# Nanobody edits at a mixed hydrophobic and polar site on PqqD

The site on coenzyme PQQ synthesis protein D (PqqD) from Bacillota posed a problem of mixed chemistry. Hydrophobic side chains on its strands and helices lay among charged residues and exposed backbone groups, so a binder had to cover nonpolar surface without leaving polar groups stranded. All structures and binding effects described here came from a structure prediction model, not from laboratory measurement.

Target sequence: MKIKEGYLVREIADCYIVVPVGERVIEFKGIMTLNDTGNFIWRCLTEDISYNQLLTSILDEYEIDEVTAKADLDDFIQSARESGVLEE

Starting design, a 121-residue nanobody: QVQLQESGGGLVQAGGSLRLSCAASGRTSSIAVMGWFRQAPGTEREFVAAIIRANGETYYADSVKGRFTISIDKAKNTVYLQMNSLKPEDTAVYYCAALVLEGPISQFDYWGQGTQVTVSS

Structure prediction before any mutation:
Amino acid sequence: MKIKEGYLVREIADCYIVVPVGERVIEFKGIMTLNDTGNFIWRCLTEDISYNQLLTSILDEYEIDEVTAKADLDDFIQSARESGVLEE
Amino acid sequence: QVQLQESGGGLVQAGGSLRLSCAASGRTSSIAVMGWFRQAPGTEREFVAAIIRANGETYYADSVKGRFTISIDKAKNTVYLQMNSLKPEDTAVYYCAALVLEGPISQFDYWGQGTQVTVSS
């Protein structure tokens, strides 16, 4: 799975704004914000990666338990799928 | 939690103006983006305008550029939509929406009840 092309991530204050660029501006319903963990997941998804590889990367990067990491990742994937930004 | 309350809708003749307001309450400091959407009967809800709370940057649908202006009063947690040069096709229920930081990724998840705007020819 990976993020579709046509989005930029802008850091504004202490969060990250996902902005469509080019002709994707009409798809504004897909605008999202990311916290630090979400920005990390987004950057991992700039190339094709499996769920388990992504989960491992989160556990290696952060000092959080596996249950919390799975919940955050599942929430991210659901929201990215609903917004139409995810290629699976 | 965030609650949103719209006001300022009504009946106006084509070419006229209206100003919509949306007051946010609750955990308003977590709001990252506020926006306006609209829905006419038998259509999908469509994006109108959005403003990023942190820096005031604005986004508009092509159909309203040059006619509508979104603004925010951060002290009052209130967003406004100034609608000028109104057309019959602007007739819709207008919804205020908020994007609140609640996890790794967030979308517009908080919505007001809507306010009717009717533009007569």
């Amino acid at each position: 799975m990976k993020i579709k092309e046509g989005y930029l991530v802008r850091e504004i204050a202490d969060c990250y704004i996902v902005v469509p660029v080019g002709e994707r501006v009409i798809e504004f319903k897909g605008i999202m914000t990311l916290n630090d963990t979400g920005n990390f997941i987004w950057r991992c998804l700039t190339e094709d990666i499996s769920y388990n590889q992504l989960l491992t990367s989160i556990l290696d990067e952060y000092e959080i338990d596996e249950v919390t990491a799975k919940a955050d990742l599942d929430d991210f994937i659901q929201s990215a799928r609903e917004s139409g930004v995810l290629e699976e | 939690q965030v609650q949103l309350q719209e006001s300022g809708g009504g009946l106006v003749q084509a070419g006229g103006s209206l100003r919509l307001s949306c007051a946010a309450s609750g955990r308003t400091s977590s709001i990252a983006v506020m926006g306006w959407f609209r829905q006419a009967p038998g259509t999908e809800r469509e994006f109108v305008a959005a403003i990023i709370r942190a820096n005031g940057e604005t986004y508009y649908a092509d159909s309203v550029k040059g006619r509508f202006t979104i603004s925010i009063d951060k002290a009052k947690n209130t967003v406004y939509l100034q609608m000028n040069s109104l057309k019959p096709e602007d007739t819709a229920v207008y919804y205020c929406a908020a994007l609140v930081l609640e996890g790794p990724i967030s979308q517009f998840d908080y919505w007001g009840q809507g306010t009717q705007v009717t533009v007569s020819s």

Residues were numbered sequentially along each chain, not by an antibody scheme. In the starting model, the binder's CDR3 loop ran along the target from I31 to N35 and reached the helix bearing F76. CDR2 lay against target R10, I12, I17 and V19, while framework residues met target F28 and K29. Each round edited the baseline, meaning the best design up to that point, and was compared with it.

## 1. L99I

L99I, in CDR3, was predicted to bind more tightly. Leucine had rested against target I31, M32 and T33, whereas isoleucine kept I31 and T33 and gave up M32. The contacts alone did not explain the gain, although a side chain branched at its first carbon may have fitted this stretch better. The edit entered the baseline.

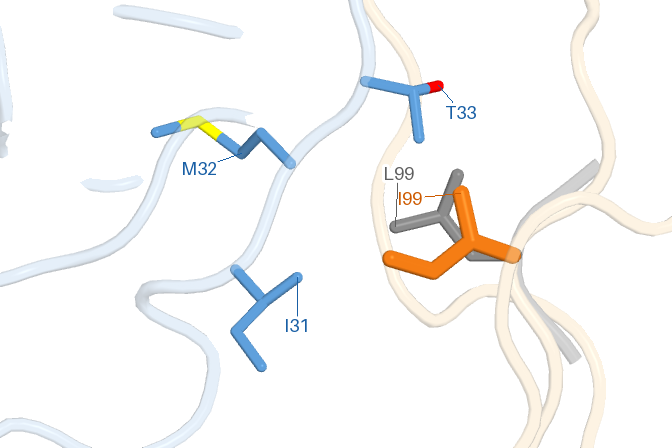
L99I beside target I31, M32 and T33, with the old side chain gray, the new one orange and target residues blue. Throughout, dashed lines are the polar contacts of just the one model drawn; some don't hold up in repeat predictions, and the text doesn't count them.

## 2. S106Y

With S106Y, also in CDR3, the modelled interface deteriorated sharply. Serine had formed a backbone-to-backbone hydrogen bond with target T33, but the tyrosine variant could not be placed on the target with confidence. A bulky ring may have been incompatible with so close an approach of the two main chains. Serine was retained.

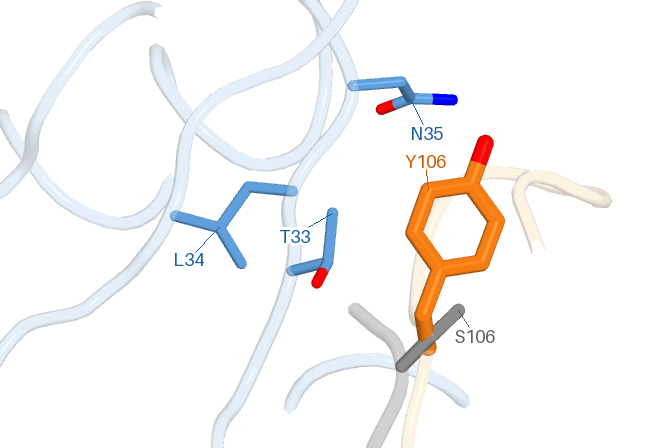
S106Y with target T33, L34 and N35.

## 3. A32R

The CDR1 edit A32R was predicted to boost binding greatly. Alanine had only grazed target T33. Arginine reached far enough to form a salt bridge with target D14 and lie against C15, and binder L101 gained contact with target N35. Pairing a long, positive side chain with the loop's carboxylate was the likely source of the gain. R32 was carried forward.

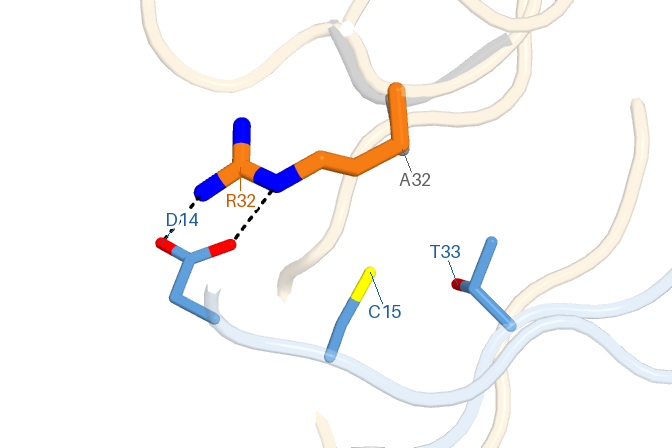
A32R with target D14, C15 and T33.

## 4. I99F

I99F ranked far worse than the baseline. Isoleucine had sat against target I31 and T33, and with phenylalanine the model found no reliable binding arrangement. The rigid aromatic ring was probably too large for the space at the base of CDR3, and the edit was discarded.

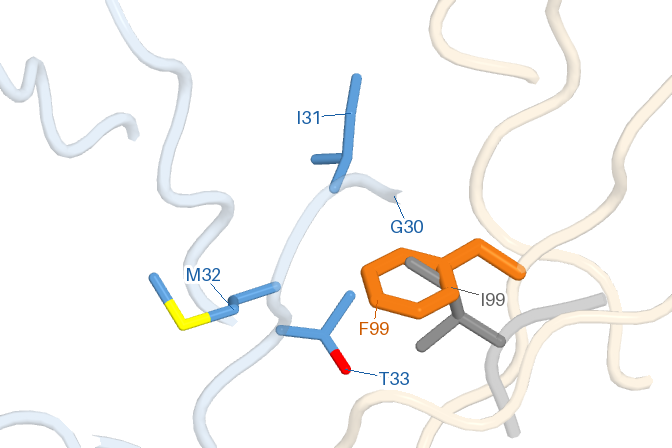
I99F with target G30, I31, M32 and T33.

## 5. I99L

Predicted binding was weaker with I99L, which restored the original residue in the presence of binder R32. Leucine touched target M32 again, along with I31 and T33, and binder F108 gained contact with I31. As in round 1, the more extensive contact belonged to the lower-ranked design, suggesting that side-chain shape mattered more. Isoleucine stayed.

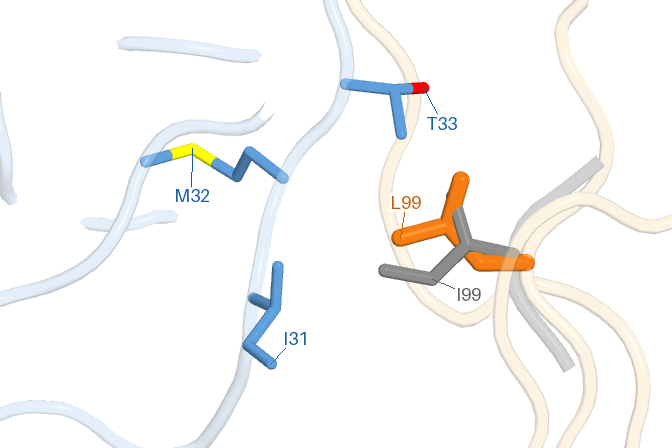
I99L with target I31, M32 and T33.

## 6. G103L + I105E

The paired CDR3 edits G103L + I105E were predicted to diminish binding severely. Glycine had made a backbone hydrogen bond to target N35, and isoleucine had nestled against target M32, L34 and F76. The variant had no dependable modelled position. Leucine may have crowded the loop, and glutamate may have brought charge into a hydrophobic patch, but the effects could not be separated. Neither edit was kept.

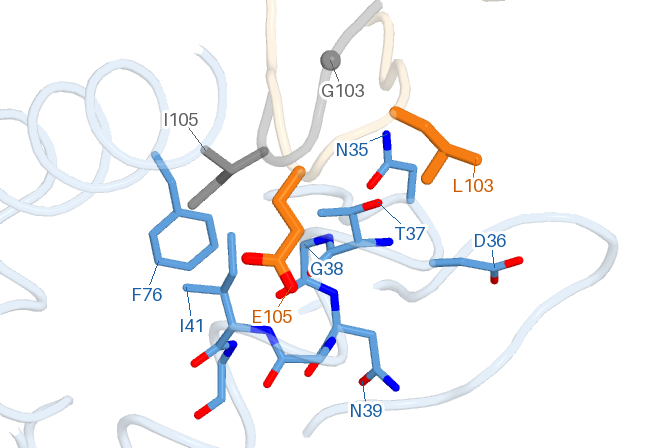
G103L + I105E laid onto the earlier design's pose, with target N35 through W42 and F76.

## 7. S106N

S106N left predicted binding essentially unchanged. Asparagine preserved the main-chain pairing with target T33 and added hydrogen bonding to that residue, including its backbone. The new bonds may have done little more than replace bonds to water. The position evidently tolerated a modest neutral amide, but the baseline kept serine.

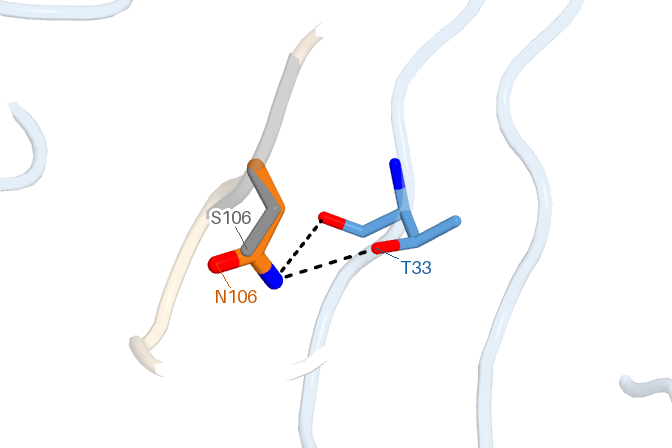
S106N with target T33.

## 8. E57D

In CDR2, E57D ranked about level with the baseline. Aspartate maintained the salt bridge that glutamate had made with target R10, despite being one carbon shorter. The long, flexible arginine could presumably meet either carboxylate. The baseline retained E57.

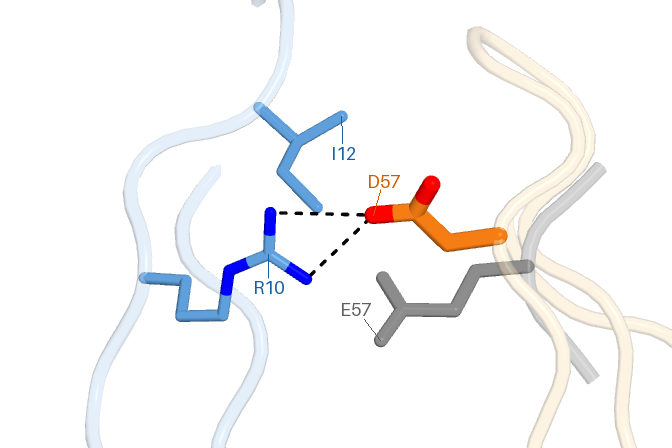
E57D with target R10 and I12.

## 9. I52V

The modelled interface neither improved nor deteriorated appreciably with I52V. This CDR2 isoleucine had touched target I12 and I17, while the smaller valine reached only I12. The contact with I17 therefore appeared to contribute little. The edit was not adopted.

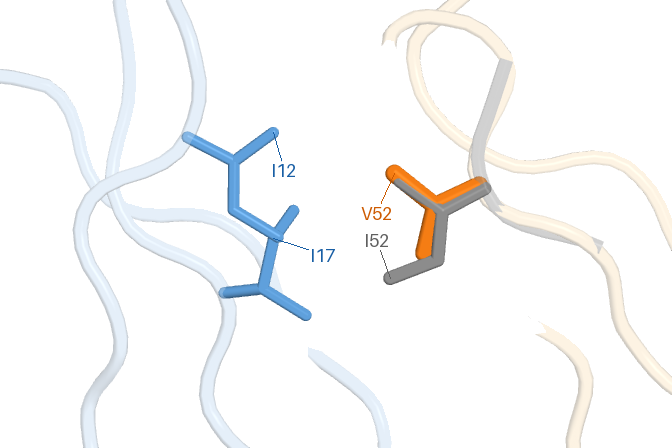
I52V with target I12 and I17.

## 10. I99T

I99T was predicted to bind more weakly. Threonine only brushed target I31 and T33, where isoleucine had packed, and a new contact between binder I105 and target S79 did not compensate. Threonine shares isoleucine's branching but is smaller and polar, so branching alone seemed insufficient without hydrophobic bulk. I99 remained.

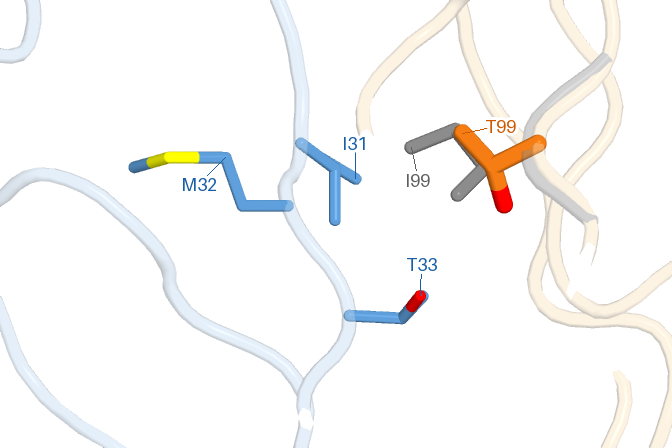
I99T with target I31, M32 and T33.

## 11. Y59L

Y59L, in CDR2, made little difference to predicted binding. Tyrosine had spanned target V19, F28 and I31, whereas leucine made only marginal contact with V19. Binder F108 moved into contact with target I31, which may have offset the loss. The aromatic ring appeared dispensable, although it stayed in the baseline.

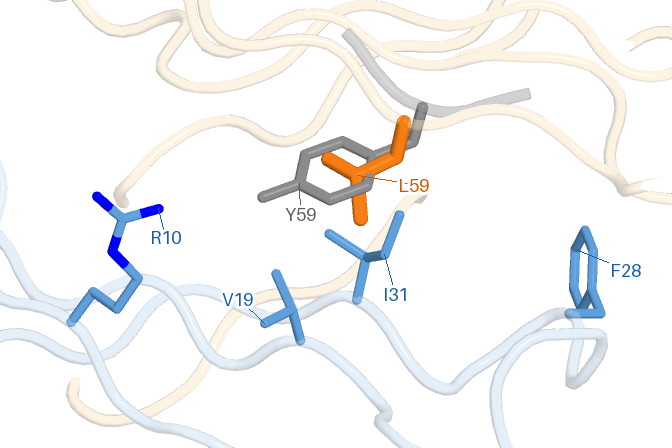
Y59L with target R10, V19, F28 and I31.

## 12. I105L + S106N

With I105L + S106N, the modelled interface improved. Leucine kept isoleucine's contacts with target M32, L34 and F76, extended them to S79 and A80, and made a backbone hydrogen bond to S79. Asparagine retained the main-chain pairing with target T33 and added hydrogen bonding to it. Nearby, binder P104 gained contact with target D75, and binder Q107 exchanged its hydrogen bond to target S83 for simple packing.

Because S106N alone had been neutral on the same baseline, the gain probably depended on leucine fitting better between strand and helix. I105L was not tested alone, however, so cooperation between the edits remained possible. Both were carried forward.

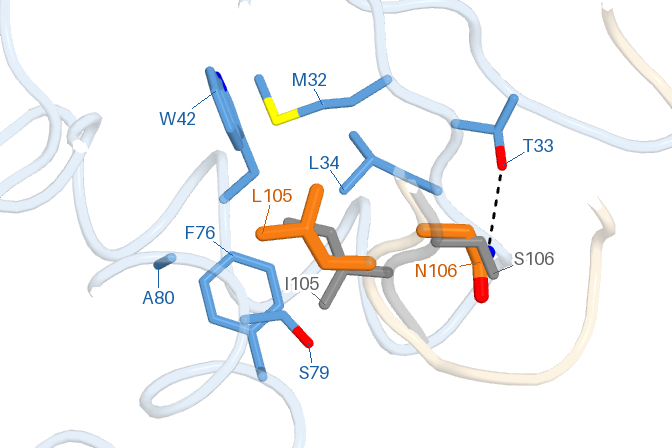
I105L + S106N with target M32, T33, L34, W42, F76, S79 and A80.

## 13. I99A

I99A ranked worse. Alanine lost isoleucine's contact with target I31 and scarcely reached T33, and a new hydrogen bond from binder Y59 to target R10 did not make up the difference. A methyl group probably left the space underfilled, consistent with the threonine result. The baseline kept isoleucine.

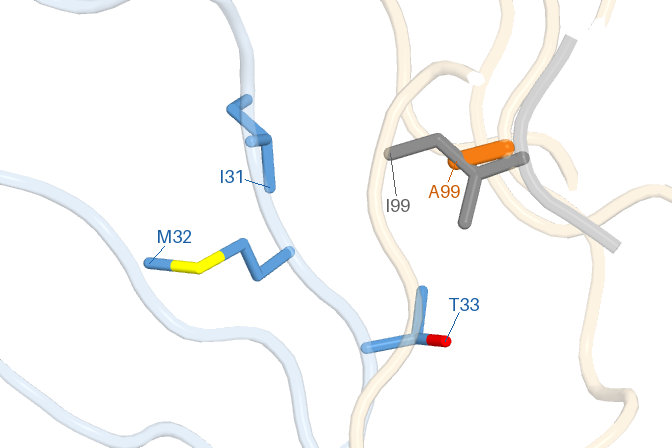
I99A with target I31, M32 and T33.

## 14. N106D

Predicted binding was much weaker with N106D. Aspartate kept the backbone pairing with target T33 but lost asparagine's additional hydrogen bond, while binder F47 gained contact with target I26. The lost bond was unlikely to explain so large a drop, since serine had done as well as asparagine without it. More plausibly, a negative charge was costly to strip of water so close to the target strand. The edit was rejected.

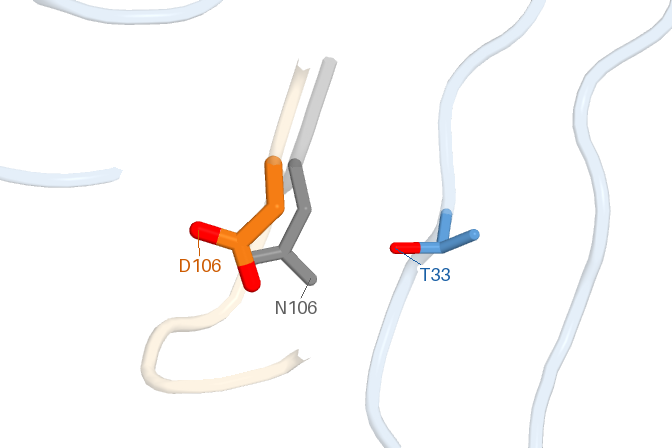
N106D with target T33.

## 15. V33F

V33F, in CDR1, was predicted to diminish binding. Valine had lain at the edge of contact with target I17, I31 and T33, and phenylalanine pressed against them directly. However, binder N55 lost contact with target I12, and binder Y59 with target I31. The ring may have gained its own packing by displacing CDR2. Valine was kept.

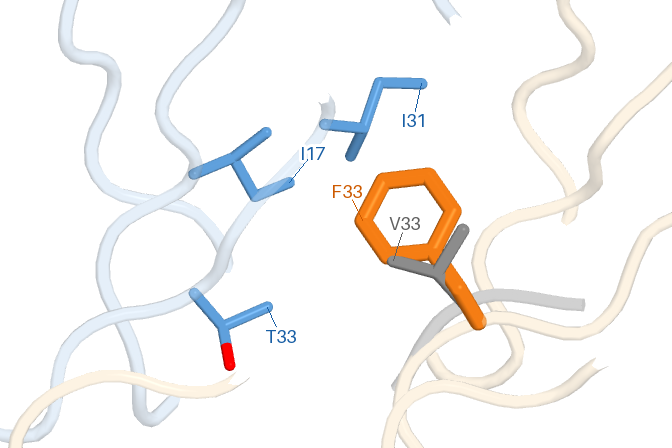
Binder edit V33F with target I17, I31 and T33.

## 16. G103N

The modelled interface deteriorated with G103N. Glycine's backbone hydrogen bond to target N35 gave way to a glancing contact, and binder P104 no longer touched target D75. This part of CDR3 probably relied on glycine's small size or backbone freedom, a reading also compatible with round 6. G103 was retained.

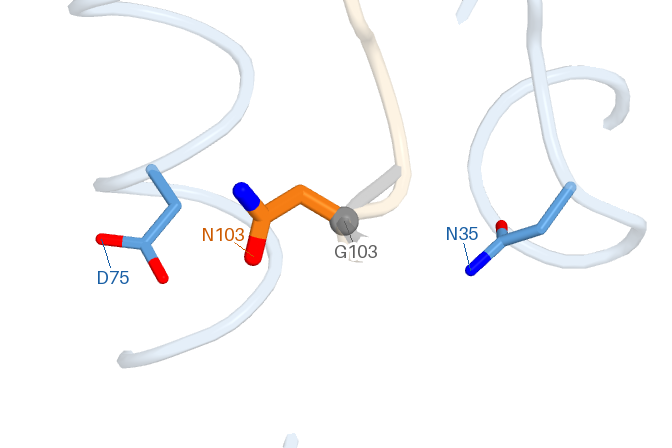
G103N with target N35 and D75.

## 17. L105E + Q107E

L105E + Q107E ranked far worse. Leucine had filled the patch formed by target M32, L34, F76, S79 and A80, and glutamine had rested on target S83. The variant yielded no trustworthy model of the complex. Burying a carboxylate at position 105 was a plausible cause, as in round 6, but added negative charge near target E82 could also have contributed. Neither edit was isolated, and both were discarded.

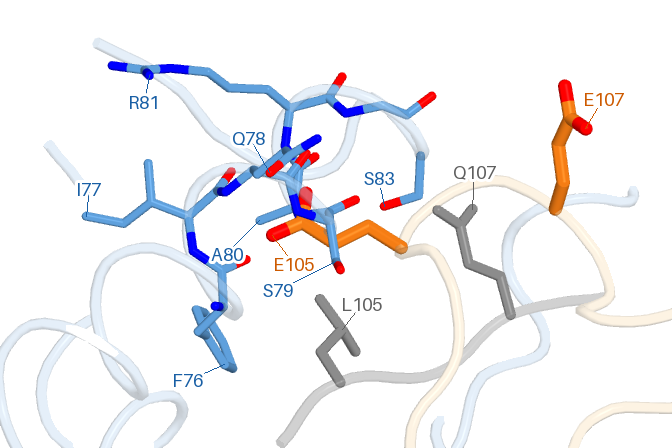
L105E + Q107E laid onto the earlier design's pose, with target F76 through S83.

## Best design and the preferences of the site

The best design came from round 12 and carried A32R + L99I + I105L + S106N. It ranked far better than the starting design, and its interface was predicted with confidence.

Final sequence: QVQLQESGGGLVQAGGSLRLSCAASGRTSSIRVMGWFRQAPGTEREFVAAIIRANGETYYADSVKGRFTISIDKAKNTVYLQMNSLKPEDTAVYYCAAIVLEGPLNQFDYWGQGTQVTVSS

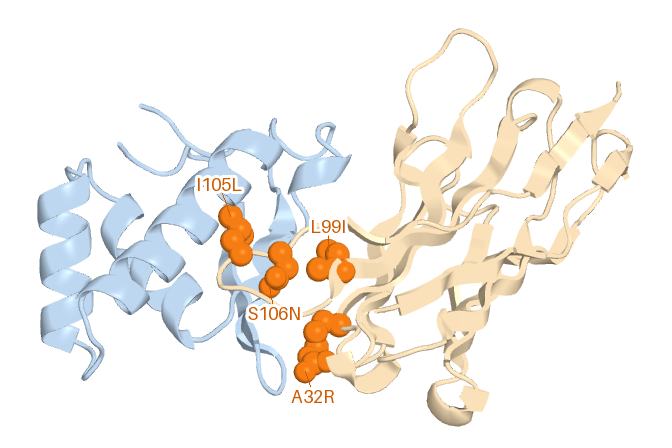
The final complex, with the target pale blue, the binder pale orange and side chains that differ from the start as orange spheres.

The predictions favored an interface centred on CDR3 and reinforced by arginine at binder position 32, whose pairing with target D14 accompanied the largest gain. Position 99 called for a medium-sized hydrophobic side chain against target I31 and T33, with isoleucine ahead of leucine, threonine, alanine and phenylalanine. Binder G103 and P104 held the loop's backbone against target N35. Leucine at 105, tested together with N106, suited the hydrophobic patch around target M32, L34 and F76. Position 106 accepted a small, neutral polar residue, serine or asparagine, with its backbone paired to target T33.

CDR2 was more tolerant, accepting valine at 52, leucine at 59 and either acidic residue at 57 opposite target R10. The predictions argued against aromatic bulk at binder positions 33, 99 and 106, against replacing G103, and against negative charge at 106 and probably at 105. Overall, they favored side chains that matched the local shape and charge of the target over those that merely added contacts.